# Tuning a nanobody against an L,D-transpeptidase domain

The target is an L,D-TPase catalytic domain-containing protein from Alphaproteobacteria: MLVPTAALAGVRAVIDLSEQEMTVYVNGWPRHTWPVSTGRPGYPTPTGSFQPIRLERKWFSRKYDWAPMPHSVFFRGGYAIHGTTEIRRLGHRASHGCVRLHPDNAATLFGLIERYGKANSRIVISR

The starting binder is a nanobody: QVQLVETGGGLVQTGGSLRLSCKASGRTFGISVMGWFRQAPGKERDFVAKIDWRDDSTTYADSVKGRFTISRDNASNMVYLLMNNLKPEDTAVYYCAAVQRLPAVYGRDNLKEYWGQGTQVTVSS

Here is the predicted structure of the unmutated complex.
Amino acid sequence: MLVPTAALAGVRAVIDLSEQEMTVYVNGWPRHTWPVSTGRPGYPTPTGSFQPIRLERKWFSRKYDWAPMPHSVFFRGGYAIHGTTEIRRLGHRASHGCVRLHPDNAATLFGLIERYGKANSRIVISR
Amino acid sequence: QVQLVETGGGLVQTGGSLRLSCKASGRTFGISVMGWFRQAPGKERDFVAKIDWRDDSTTYADSVKGRFTISRDNASNMVYLLMNNLKPEDTAVYYCAAVQRLPAVYGRDNLKEYWGQGTQVTVSS
């Protein structure tokens, strides 16, 4: 098990919009690389560096007809990283702006952020 | 499918220097990060340093900052750890590690981790 330093402590989820891929760093070391699905044309996923603001194990999108958003990690307003049943679309831009993951991967990220704390977590989204 | 071999360990006095080398061989396409960890007797394996293959950015554990330097040779899949101003607390088995990014597959974790056999570094008073 790695011993974290102040600079390395916590969880970083780094999303590459051009590759539709997330790399998860735990205590500074890359642990996972997962396909994602981010916003389709007309529905851009925000870029930047964000701290998780709210964790919801079960959530339903009011805007999109109560669509399920399991293991939601909200990072800016209504934008979240969450699980999806549309797993065939992972690796392609297909959402209304949220970052979608395979359900197992969403649960893993959620659990990591829960364990380390929102204050020790970062979500970085770039082109 | 990736093999990592460390060299350069040994016995050195406090204040001395050593340079560790790690060669990655086999199916090395897609290696994205290489780095060093160390394990002292009776302790857990600790992070030391890493270098990102894309942009050569480096990260160090606080305990080695300013004393250790990680570098690489782009052509040969070699990574080096230059260890200056060594202290008895640096005594450990040093392991090379690599992370390989696999081709994307549906729902799969596309990252694989490899470890070397380790090389002993002993720093005497």

Both chains are numbered sequentially, without an antibody numbering scheme. All structures and outcomes here come from computation, with nothing measured in the laboratory.

The site centers on target strand residues W29 to P35. Binder residues V33, F37, F47, K50, A97 and V99 surround the target's W29, while CDR3 runs along P30 to W34 and reaches E21. Each mutant is built from and compared with the reference, the best design up to that point.

## 1. N110R

In CDR3, N110 rests against the target's T33, and their backbones share a hydrogen bond. Predicted affinity is much higher with N110R, which becomes the reference. Arginine keeps both contacts and adds a salt bridge to the target's E21, probably the source of the gain.

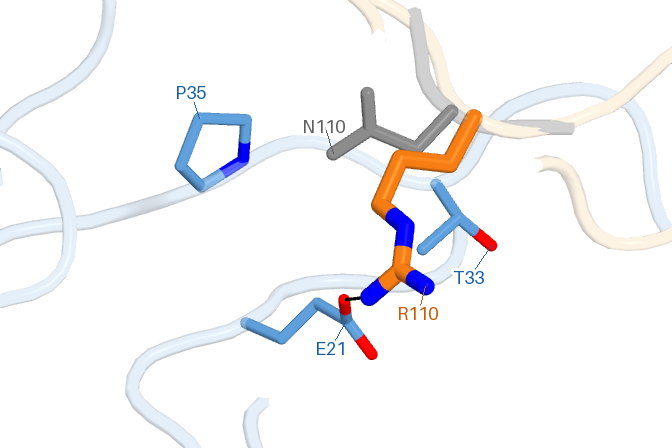
N110R near target E21, T33 and P35, with the old side chain gray, the new one orange and target residues blue. Here and below, any dashes link polar atoms that lie close in one sampled model; only those that persist from model to model count as bonds in the text.

## 2. R110K

Lysine now replaces the arginine that touches the target's T33 and E21. In the model, R110K neither helps nor hurts appreciably, so R110 stays. Lysine preserves the salt bridge and both T33 contacts, suggesting that either long, positive side chain serves.

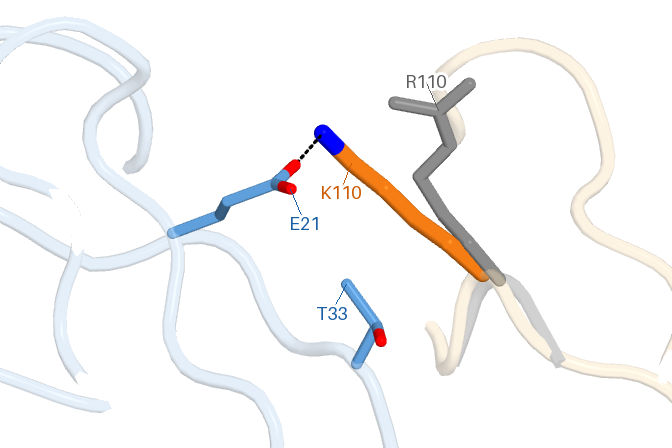
R110K beside target E21 and T33.

## 3. G35T

G35, in CDR1, only grazes the target's W29. Modelled against the target, G35T brings a large loss in affinity and is dropped. No reliable pose emerges, so its contacts are unknown. A branched side chain may crowd the space that the tryptophan occupies.

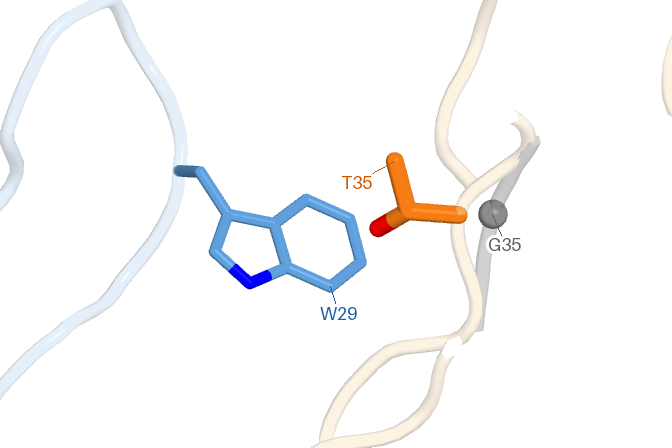
G35T laid onto the earlier pose, with target W29.

## 4. Y106G and R108Q

In the reference's CDR3, Y106 has no consistent target contact, and R108 brushes the target's T33, W34 and P35. Together, Y106G and R108Q are predicted to benefit binding, and both carry forward. The new residues make only glancing contacts, while binder R110 gains packing on P35 and L111 loses it on R31. This mutant alone cannot show which substitution matters.

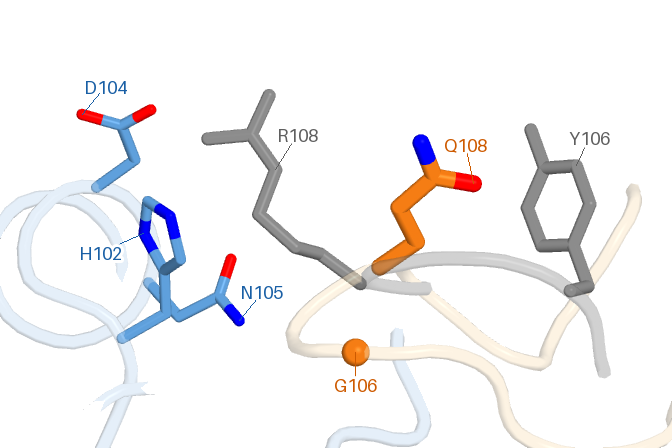
Y106G and R108Q, with target H102, D104 and N105.

## 5. G106Y

This substitution restores tyrosine where G106 skims the target's P35 and L90. The sequence containing G106Y is expected to bind about as tightly, and G106 stays. The ring settles against target I87 and R88 to no evident benefit. Since either residue works here, the previous gain probably comes from R108Q, though the contacts do not explain it clearly.

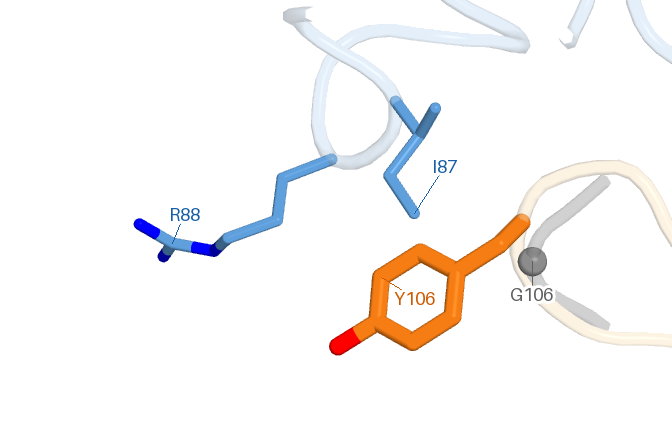
G106Y beside target I87 and R88.

## 6. E113D

E113, in CDR3, hydrogen-bonds to the target's W29 and forms a salt bridge with R31. Computed affinity is lower with E113D, so the reference stands. Aspartate loses both bonds, and binder V99 loses contact with P30. The charge is unchanged, but the shorter side chain apparently positions it poorly.

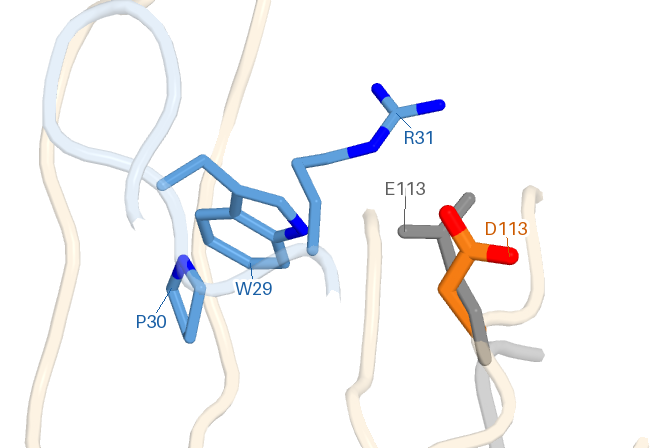
E113D with target W29, P30 and R31.

## 7. R101H

R101, also in CDR3, makes its own salt bridge to the target's E21. When modelled, R101H hurts binding and is set aside. Histidine hydrogen-bonds to E21 and touches T33, but this mostly neutral ring is probably a weaker partner for the carboxylate.

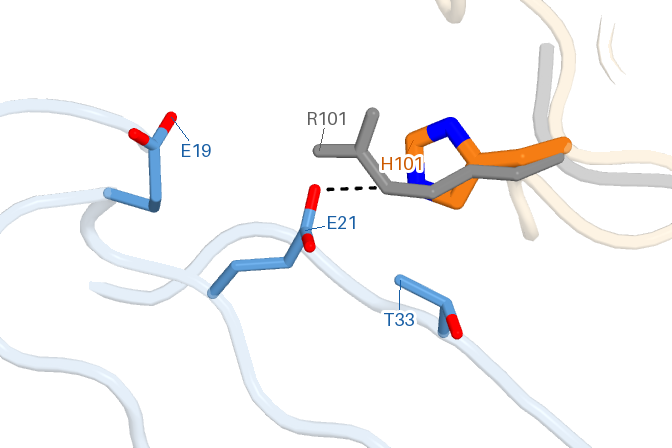
R101H with target E19, E21 and T33.

## 8. R110A

R110 now contacts the target's E21, T33 and P35. R110A gives a predicted loss in affinity, and arginine stays. Alanine retains both T33 contacts but loses the salt bridge and P35 packing, suggesting that the long, charged side chain adds to what the backbone provides.

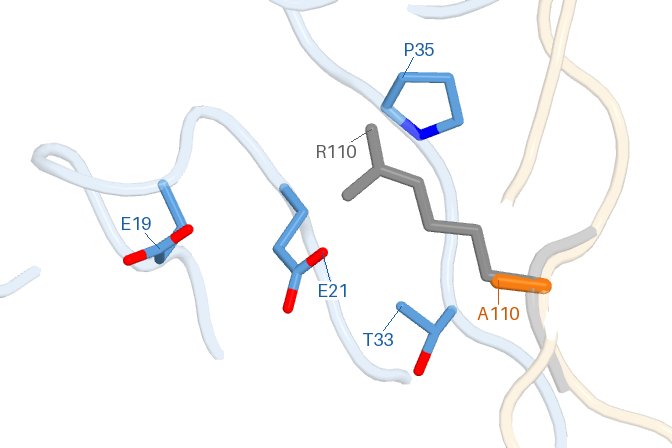
R110A with target E19, E21, T33 and P35.

## 9. D109Y

D109, in CDR3, lies against the target's H32 and W34 and hydrogen-bonds to H32 and the T33 backbone. D109Y is predicted to be highly detrimental and is discarded. Tyrosine touches T33 and P35 but makes neither hydrogen bond, and binder R110 loses E21 and P35. The compact aspartate seems to position this part of the loop.

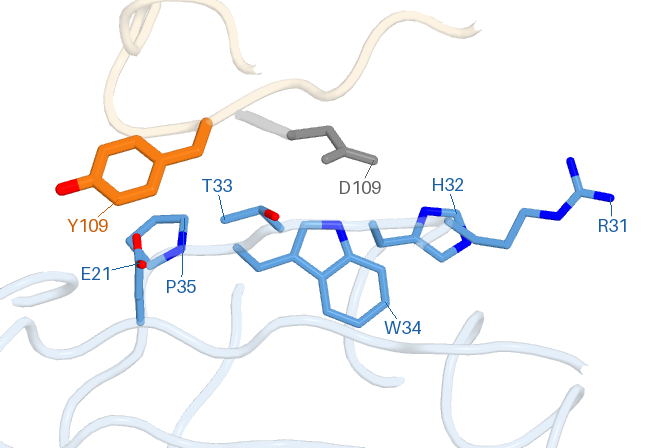
D109Y with target E21 and R31 through P35.

## 10. R110N

Here the starting asparagine replaces R110, the partner of target E21, T33 and P35. The sequence containing R110N is expected to bind far more loosely, so R110 remains. The model finds no dependable pose. Losing the charge probably contributes, but it does not explain why asparagine fares worse than alanine.

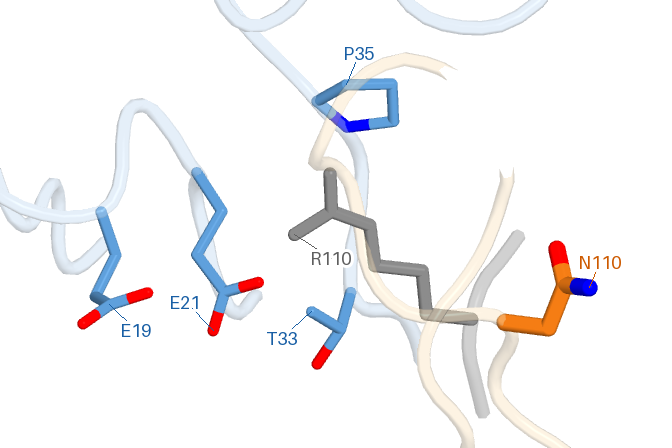
R110N laid onto the earlier pose, with target E19, E21, T33 and P35.

## 11. L111Y

L111, in CDR3, nestles against the target's P30, H32 and T33. Predicted affinity is much lower with L111Y, and the reference is unchanged. The binder adopts a different pose, with tyrosine against target R62 and K63. The ring is likely too bulky for the original spot.

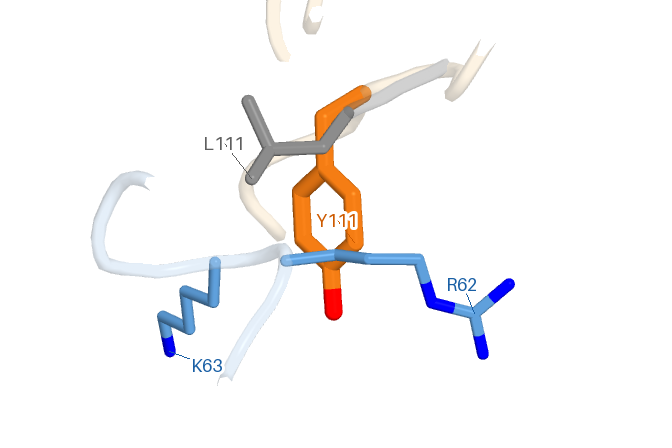
L111Y with target R62 and K63, the old binder laid onto the new pose.

## 12. E113T

Threonine now replaces E113, which bonds to the target's W29 and R31. In the model, E113T helps binding and joins the reference. It gives up the salt bridge, but keeps a hydrogen bond to W29 and also packs against it. Taken with E113D, this suggests that engaging W29 matters more than negative charge.

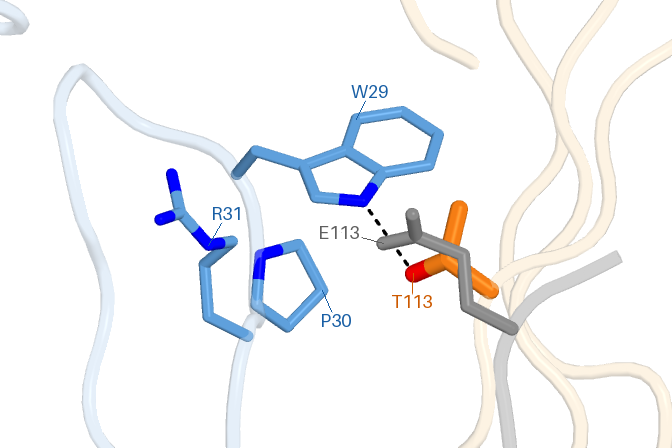
E113T with target W29, P30 and R31.

## 13. D109Y with T113 in place

In the updated reference, D109 still engages the target's H32, T33 and W34. Modelled here, D109Y brings a large loss in affinity and is not kept. Tyrosine touches only T33. Binder R110 loses its salt bridge and backbone hydrogen bond, and G107 loses its bond to target N105, again implying that D109 supports its neighbors.

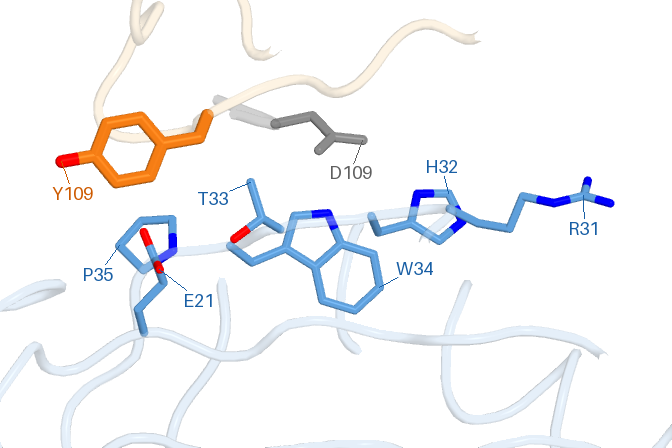
D109Y in the updated reference, with target E21 and R31 through P35.

## 14. V33T and G35A

In CDR1, V33 sits against the target's W29, which G35 lightly touches. Together, V33T and G35A are predicted to be very harmful, and neither is retained. No convincing pose results. Added polarity at 33 or added bulk at 35 could disturb the fit around W29. The latter would agree with G35T, but the two effects cannot be separated.

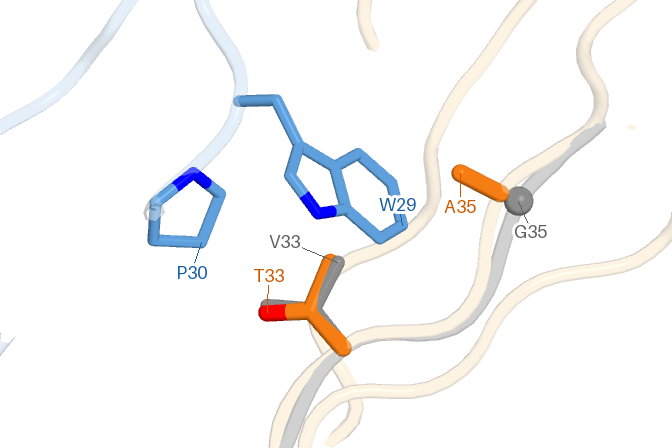
V33T and G35A laid onto the earlier pose, with target W29 and P30.

## 15. L111I

This substitution moves the branch point of L111, which contacts the target's P30, H32 and T33. The sequence containing L111I is expected to bind more tightly and becomes the reference. Isoleucine keeps those contacts and adds R31. Unlike tyrosine, it changes shape without adding volume, which probably lets it fit the strand more closely.

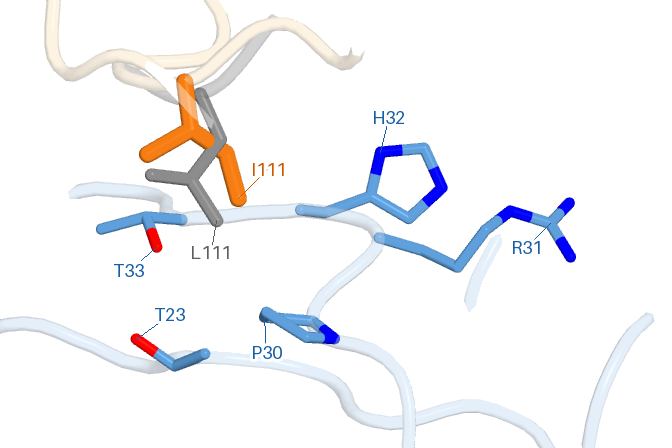
L111I with target T23 and P30 through T33.

## What this target wants

The best design carries Y106G, R108Q, N110R, L111I and E113T, and is predicted to bind far better than the start, with a confidently modelled interface.

Its sequence is: QVQLVETGGGLVQTGGSLRLSCKASGRTFGISVMGWFRQAPGKERDFVAKIDWRDDSTTYADSVKGRFTISRDNASNMVYLLMNNLKPEDTAVYYCAAVQRLPAVGGQDRIKTYWGQGTQVTVSS

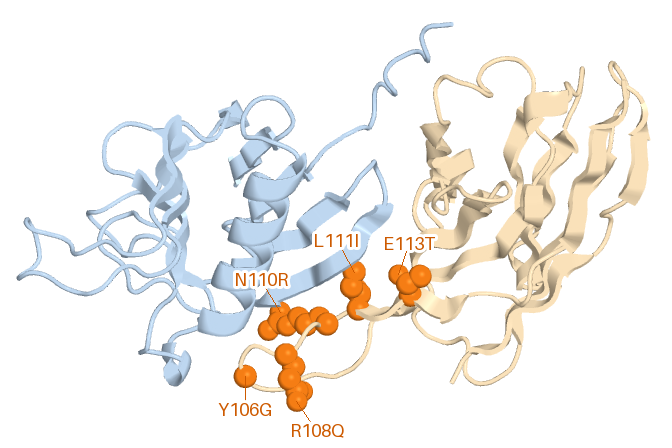
The final complex, with the target pale blue, the binder pale orange and changed side chains as orange spheres.

The predictions favor a largely hydrophobic cradle for the target's W29, formed by binder V33, F37, F47, K50, A97 and V99. Glycine at 35 leaves room, and threonine at 113 adds a hydrogen bond and packing.

Along the target's P30 to P35 stretch, they favor a hydrogen-bonding aspartate at binder position 109, backbone pairing at 110 and a branched aliphatic residue at 111, with isoleucine ahead of leucine. The target's E21 is best met by positive charges: arginine at 101 and arginine or lysine at 110. Glutamine appears preferable to arginine at 108, while 106 accepts glycine or tyrosine.

The predictions argue against enlarging G35, placing tyrosine at 109 or 111, using aspartate at 113, or removing either positive charge facing E21.